# A nanobody against a bacterial HNH endonuclease

## The starting interface

The starting design was a 116-residue nanobody that sat against a bacterial HNH endonuclease, mainly through its CDR loops. All structures and outcomes here were computed, so the effects on binding may be believable but remain unmeasured.

Target sequence: MPADRFTPEASDADLNREKGRARELRQSTWWKRRIAGGVCHYCGRRVGPKALTADHVVPLIRGGKSVRGNMVPACKDCNSKKQSLLPWEWDASLRGLGRRADD

Starting nanobody: EVKLVESGGGLVQPGGSLRLSCAASGSISDFMTLGWYRQTPGKQRDLVADIWGEIYAHYGDSVKGRFTISRDNTKNTVYLQMNSLKPEDTAVYYCYGARGISNQYWGQGTQVTVSS

Predicted structure:
């Protein structure tokens, strides 16, 4: 269990509402421009716009909201590896495996 | 590439406040995280605060409740509001950003000194 103060607050109704808001945002001009470069927000690989998914940086199940400030383009590999982790939990997990700063 | 430049450091009495700014030379919208580390002589850089996405802040335990991080994408700037400063907060503060896992950017650092 992560030791931070971030706890899940989402009910099923809240999750459904946020999923609906996410669908609206994915249809927006803002999102289309955000993915146009085809670059994964996390790994930096250019995978093309069709290969990008909309990822919630703070997952909905962890209390994140479907707003522009929480939605980023992610490739399937990064999305699968991150799952429901908070972004700093995931970052710490990657650093723990490497034990040193990557260069 | 993006250059990060800190400002706002200085000398302040215990209990005082400072606001640090980190100006980026280009867009920060695609950064995975942006934030602040600090370093005292002889020690490694420690996380102070970082922001994930545009709105989700994460803090080191020693600064929670006293420091607030924020960002302004229109100005390509990240801020650190430091309240209730303690002598233990004395350090060089570095602005930090990551664009993806592999691309890390560091500022030159700004000195913050908390002393009577």
């Amino acid at each position: 269990m992560p030791a931070d103060r971030f706890t899940p607050e989402a009910s099923d109704a809240d999750l459904n509402r946020e999923k609906g808001r996410a669908r609206e945002l994915r249809q927006s001009t803002w999102w289309k421009r955000r993915i146009a470069g085809g670059v994964c927000h996390y790994c930096g690989r250019r995978v093309g716009p069709k290969a990008l998914t909309a990822d919630h940086v703070v997952p909905l199940i962890r209390g994140g909201k479907s707003v522009r400030g929480n939605m980023v383009p992610a490739c399937k590999d990064c999305n699968s590896k991150k799952q429901s982790l908070l972004p700093w939990e995931w970052d710490a997990s990657l650093r723990g495996l490497g034990r040193r700063a990557d260069d | 590439e993006v250059k990060l430049v800190e400002s706002g450091g200085g000398l302040v009495q215990p209990g005082g406040s400072l606001r640090l700014s980190c100006a980026a030379s280009g867009s920060i919208s695609d950064f995975m995280t942006l934030g602040w580390y600090r370093q005292t002589p002889g020690k490694q850089r420690d996380l102070v605060a970082d922001i994930w996405g545009e709105i989700y802040a994460h803090y080191g335990d020693s600064v929670k409740g006293r420091f607030t991080i924020s960002r302004d994408n229109t100005k390509n700037t990240v801020y650190l509001q430091m309240n209730s400063l303690k002598p233990e907060d004395t350090a060089v503060y570095y602005c930090y950003g990551a664009r993806g896992i592999s691309n890390q950017y560091w500022g030159q650092g700004t000195q913050v000194t908390v002393s009577s």

Residues are numbered sequentially along each chain, without an antibody numbering scheme. In CDR2, Trp52 and His58 rested on a helical patch of the target around Trp88, while Glu54 and Tyr56 met target loop residues including Val58, Lys65, Gly69 and Asn70. Met32 of CDR1 and Ile101 of CDR3 approached the target loop carrying His41 and Tyr42. In the framework, Lys64 lay near the like charge of target Arg5.

Each mutant carried one change to the nanobody and was compared with the incumbent, the best design up to that point.

## CDR2 against the target's loops and helical patch

Ile55Trp enlarged a CDR2 residue that had only grazed target Val67 and Gly69. Predicted affinity decreased. The tryptophan made just a light contact with Val67, and the nanobody settled in a different position. The bulky ring probably disturbed the fit without finding a surface to cover.

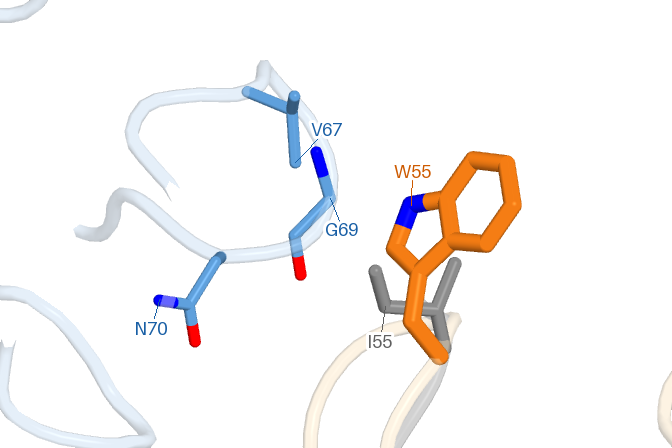
Ile55Trp beside target Val67, Gly69 and Asn70, with the old side chain in gray, the new one in orange and target residues in blue. The close-ups each come from a single predicted structure, whose polar contacts are dashed; the discussion ignores those that don't recur across predictions.

Trp52Leu replaced the CDR2 ring that lay against target Pro87, Trp88 and Asp91. This was expected to hurt badly, and the mutant could not be placed reliably on the target. Leucine is hydrophobic too, but it likely lacked the broad, flat face needed to cover a proline and another tryptophan.

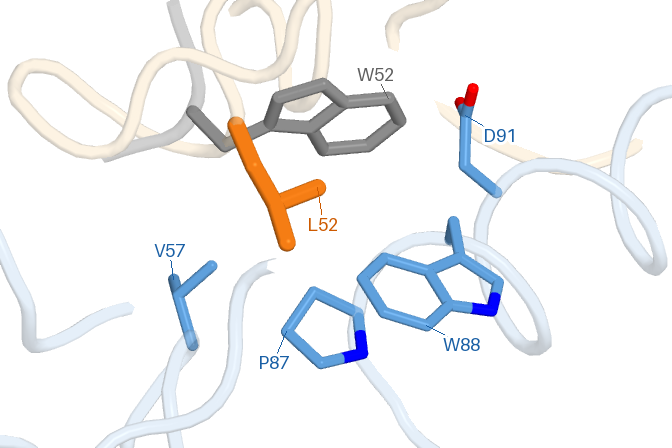
Trp52Leu with target Val57, Pro87, Trp88 and Asp91.

## Peripheral and backbone contacts of CDR3 and CDR2

Tyr96Phe removed a hydroxyl at the base of CDR3, where the tyrosine brushed target Arg95. Predicted affinity was essentially unchanged, and the starting design remained the incumbent. The phenylalanine had no consistent target contact and the binding position moved, so the original touch seemed to contribute little.

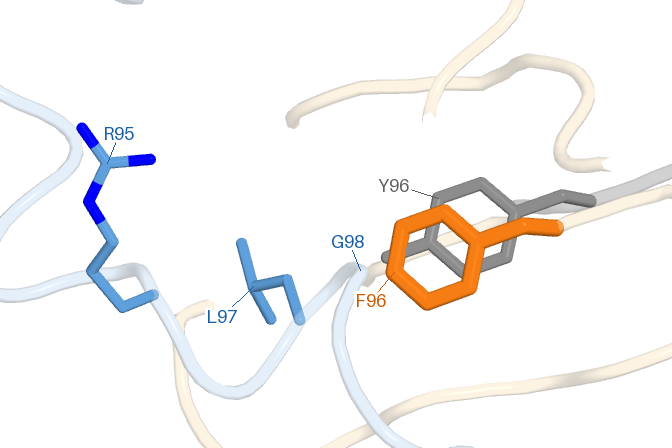
Tyr96Phe near target Arg95, Leu97 and Gly98.

Glu54Ser shortened a CDR2 residue that rested on target Gly69 and shared a backbone-to-backbone hydrogen bond with it. The change was expected neither to help nor to hurt, and was not kept. Serine made only faint contact with Gly69, without the hydrogen bond, while nanobody Tyr96 gained a hydrogen bond to target Arg95. Either the lost contact mattered little or the new one offset it.

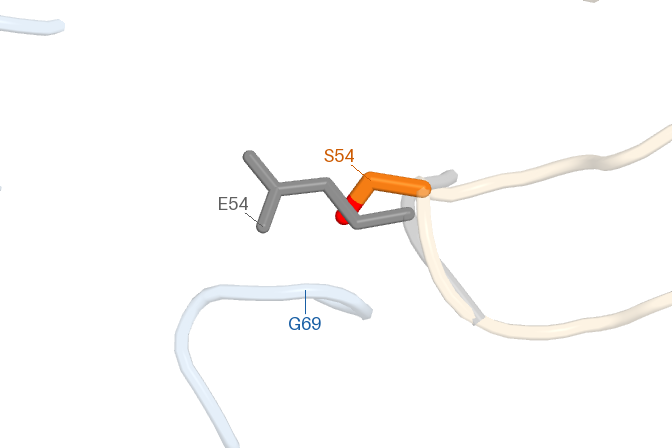
Glu54Ser next to target Gly69.

Ile101Ala trimmed a CDR3 residue whose side chain leaned on target Leu94 and whose backbone was hydrogen-bonded to that of target Tyr42. Predicted affinity held about level, and the isoleucine stayed. Alanine lost the Leu94 contact but preserved the hydrogen bond, suggesting that the main chain did the more useful work here.

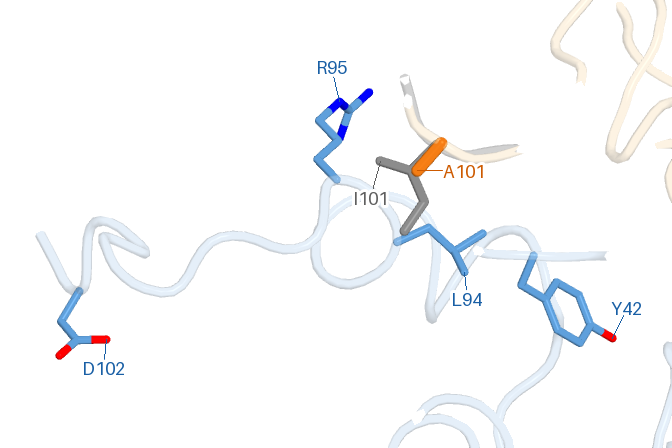
Ile101Ala with target Tyr42, Leu94, Arg95 and Asp102.

## CDR1 and CDR2 across the target face

Met32His altered the CDR1 residue that nestled against target His41 and Tyr42. It was expected to hurt, and no dependable binding arrangement emerged. A flexible, nonpolar methionine can mould itself to aromatic rings, which the stiffer and more polar histidine may have been unable to do.

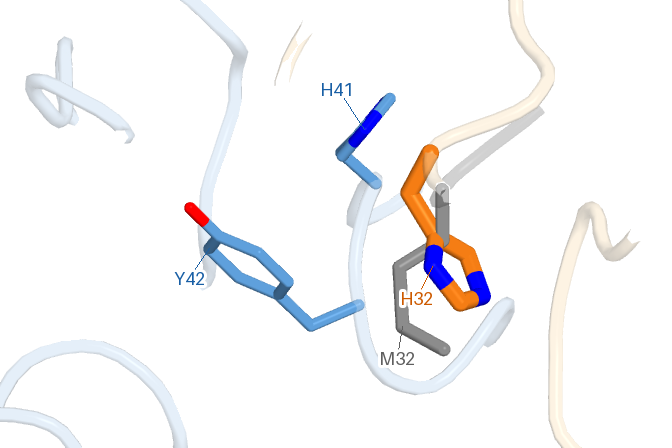
Met32His, laid onto the incumbent's pose, with target His41 and Tyr42.

Trp52Lys put a positive charge in place of the ring covering target Pro87, Trp88 and Asp91. Predicted affinity decreased sharply, and the mutant's placement was uncertain. Lysine could in principle pair with Asp91, but any such attraction apparently fell short of replacing the aromatic surface that leucine had also lacked.

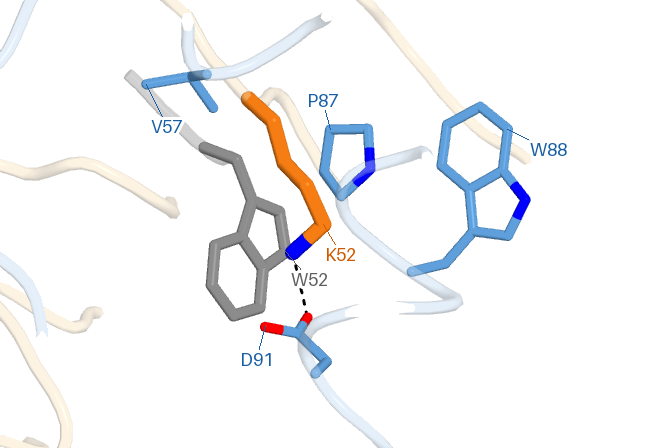
Trp52Lys with target Val57, Pro87, Trp88 and Asp91.

Tyr56Asp exchanged a CDR2 tyrosine that lay against target Phe6, Val58 and Asn70 and hydrogen-bonded to the backbone of target Lys65. A large decrease in predicted affinity followed, with no trustworthy model of the complex. Aspartate was probably too short to reach the same partners, and it brought a charge into partly hydrophobic surroundings.

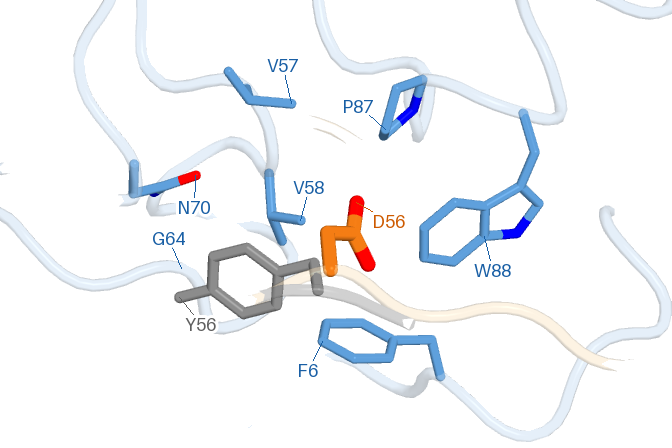
Tyr56Asp, laid onto the incumbent's pose, among target Phe6, Val57, Val58, Gly64, Asn70, Pro87 and Trp88.

Gly53Asp added a side chain where CDR2 passed close to target Val57 and Gly69, making only slight contact. This was expected to hurt severely, and the mutant found no well-defined position. There may have been no room for a side chain, or the loop may have needed a backbone shape that glycine adopts most easily.

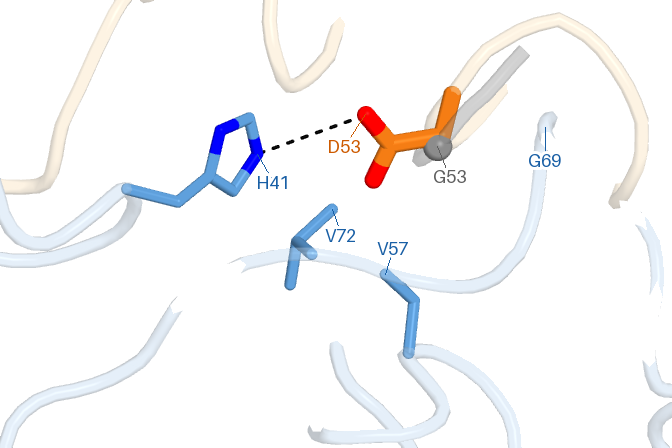
Gly53Asp with target His41, Val57, Gly69 and Val72.

## The target loop from His41 to Gly44

Gly100Asn gave a side chain to a CDR3 residue that skimmed target His41, Tyr42, Cys43 and Gly44. Predicted affinity increased greatly, and this mutant became the incumbent. The asparagine fitted against Cys43 and Gly44, and neighbouring Ile101 now also rested on target Tyr42. A compact polar side chain plausibly filled a gap beside the loop's backbone, and giving up glycine may also have steadied CDR3.

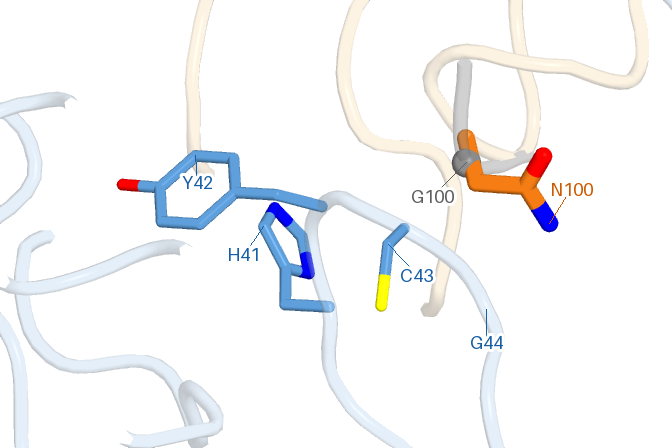
Gly100Asn with target His41, Tyr42, Cys43 and Gly44.

Asn100Ile swapped that asparagine, seated on target Cys43 and Gly44, for a hydrophobic residue of similar size. The swap was expected to hurt a great deal, so asparagine was retained. Isoleucine still met the loop, but at Tyr42 and Cys43. Filling the space was evidently not enough: the site seemed to prefer asparagine's polarity or shape, although no hydrogen bond from its side chain was seen.

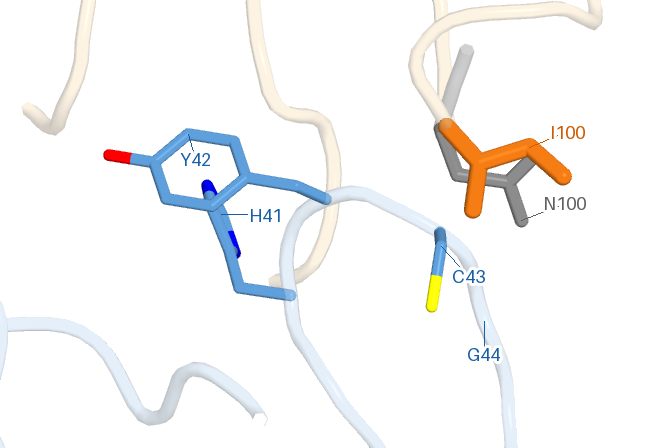
Asn100Ile with target His41, Tyr42, Cys43 and Gly44.

Asp30Gly removed an acidic CDR1 side chain that made glancing contact with target His41. Predicted affinity increased, and the new incumbent carried both this change and Gly100Asn. The glycine lay lightly against target Arg34 and His41, while nanobody Ile101 gained contact with target Cys43. These small differences did not clearly explain the gain, though a more flexible CDR1 may have let the neighbouring loops settle closer.

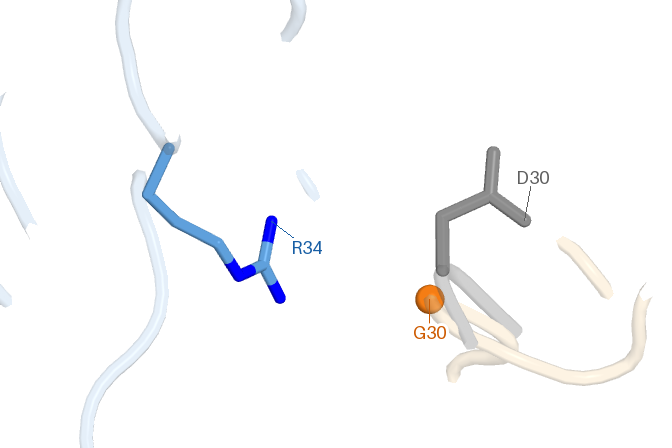
Asp30Gly near target Arg34.

## CDR2 and the flank of CDR3

Glu54Ser was next made in this incumbent, where the glutamate still lay on target Gly69 and was hydrogen-bonded to it through the backbone. Predicted affinity scarcely moved, and glutamate stayed. This time serine kept the backbone bond, although the nanobody repositioned and its framework Tyr37 lost a hydrogen bond to target Arg95. Together, the serine mutants suggested that the long acidic side chain was dispensable.

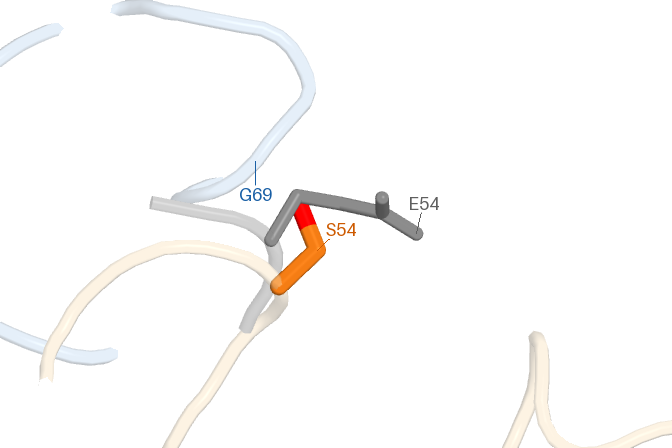
Glu54Ser next to target Gly69.

Trp52Leu was also repeated in the incumbent, again taking the ring off target Pro87, Trp88 and Asp91. Once more the change was expected to hurt greatly, and the complex could not be modelled with confidence. The gains in CDR1 and CDR3 apparently could not make up for losing this aromatic contact.

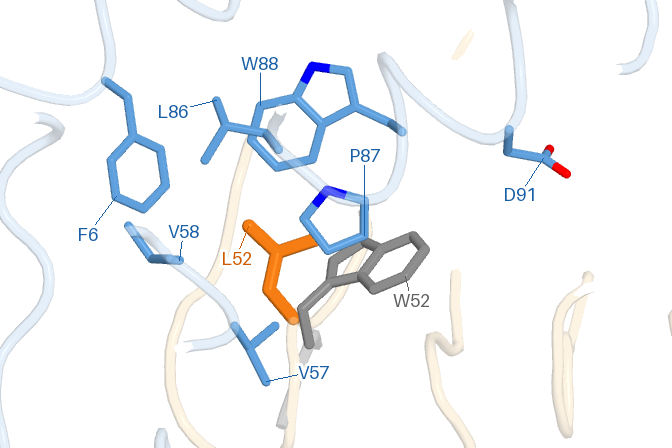
Trp52Leu among target Phe6, Val57, Val58, Leu86, Pro87, Trp88 and Asp91.

Tyr56Leu replaced the tyrosine that now lay against target Val58 and Asn70 and still hydrogen-bonded to the backbone of target Lys65. Predicted affinity decreased steeply. Leucine found hydrophobic partners in target Phe6, Val57 and Val58, but its side chain could not form the hydrogen bond. The nanobody moved, and its Glu54 lost the backbone bond to target Gly69. Since aspartate had also fared poorly, the position seemed to need tyrosine's combination of a ring and a far-reaching hydroxyl.

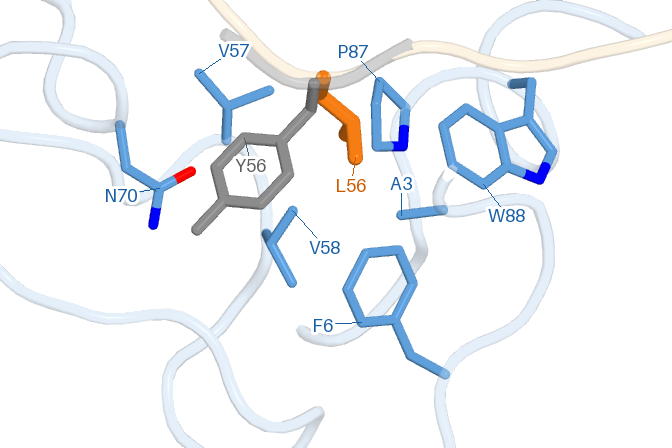
Tyr56Leu among target Ala3, Phe6, Val57, Val58, Asn70, Pro87 and Trp88.

Arg99Lys exchanged one basic residue for another in CDR3, at a position that just reached target His41. No appreciable change in affinity was predicted, and the incumbent stood. Lysine kept the same light touch, while nanobody Ile101 traded its contact with target Cys43 for one with target Trp90. A conservative change at the margin of the interface probably had little to disturb.

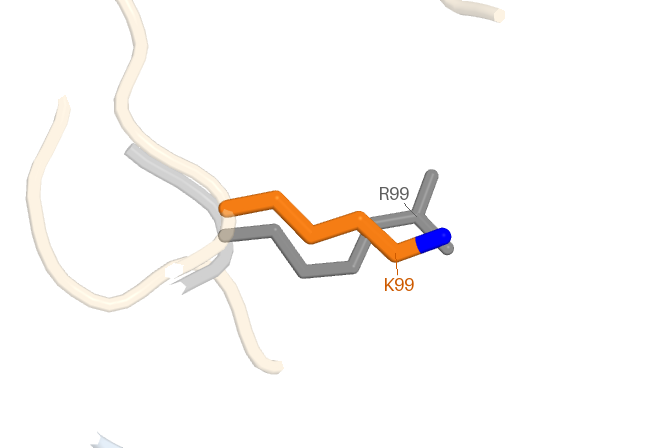
Arg99Lys, with no target residue close enough to be drawn.

Gly53Leu placed a hydrophobic side chain on the glycine that sat just off target Val57 and Gly69. The expected harm was large. Leucine did press against target Val57 and Val72, but the nanobody was displaced. Its Glu54 lost both packing and the backbone bond with target Gly69, and its Tyr56 hydrogen-bonded to target Asn70 instead of the Lys65 backbone. With charged and nonpolar replacements both unfavorable, limited space or backbone geometry was a likelier cause than charge alone.

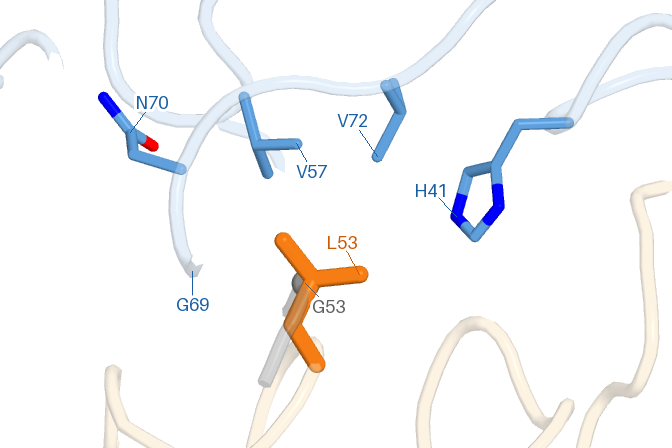
Gly53Leu with target His41, Val57, Gly69, Asn70 and Val72.

## The resulting interface

The best design overall carried Asp30Gly and Gly100Asn. Its predicted affinity was far higher than that of the starting design, and its interface was modelled with confidence.

Final nanobody: EVKLVESGGGLVQPGGSLRLSCAASGSISGFMTLGWYRQTPGKQRDLVADIWGEIYAHYGDSVKGRFTISRDNTKNTVYLQMNSLKPEDTAVYYCYGARNISNQYWGQGTQVTVSS

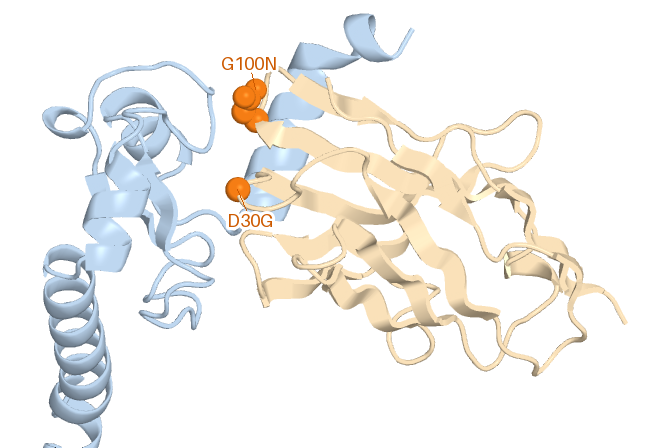
The whole final complex, with the target in pale blue, the nanobody in pale orange and the side chains that differ from the start as orange spheres.

## What the target wants from a binder

The predictions favored an aromatic anchor in CDR2. Trp52 supplied a broad ring for the target's helical Pro87, Trp88 and Asp91, and Tyr56 combined packing against target Val58 and Asn70 with a hydrogen bond to the target's Lys65 backbone. Between them, position 53 did best as glycine. Nanobody His58 on target Trp88 and Tyr37 on target Arg95 also belonged to the final interface, but neither was varied.

At the target loop from His41 to Gly44, the predictions favored a flexible nonpolar Met32, a compact polar Asn100, and glycine over aspartate at nanobody position 30. Residue 101 seemed to contribute mainly through its backbone bond to target Tyr42, though alanine was tested there only in the starting design. Nanobody positions 54, 96 and 99 tolerated the changes tried, without a predicted gain.

The changes the predictions argued against were non-aromatic replacements at nanobody positions 52 and 56, a side chain at 53, a bulky ring at 55, histidine at 32 and a branched hydrophobic residue at 100. New hydrophobic contacts alone were a poor guide: Leu53, Leu56 and Ile100 all made them, and all were expected to weaken binding substantially.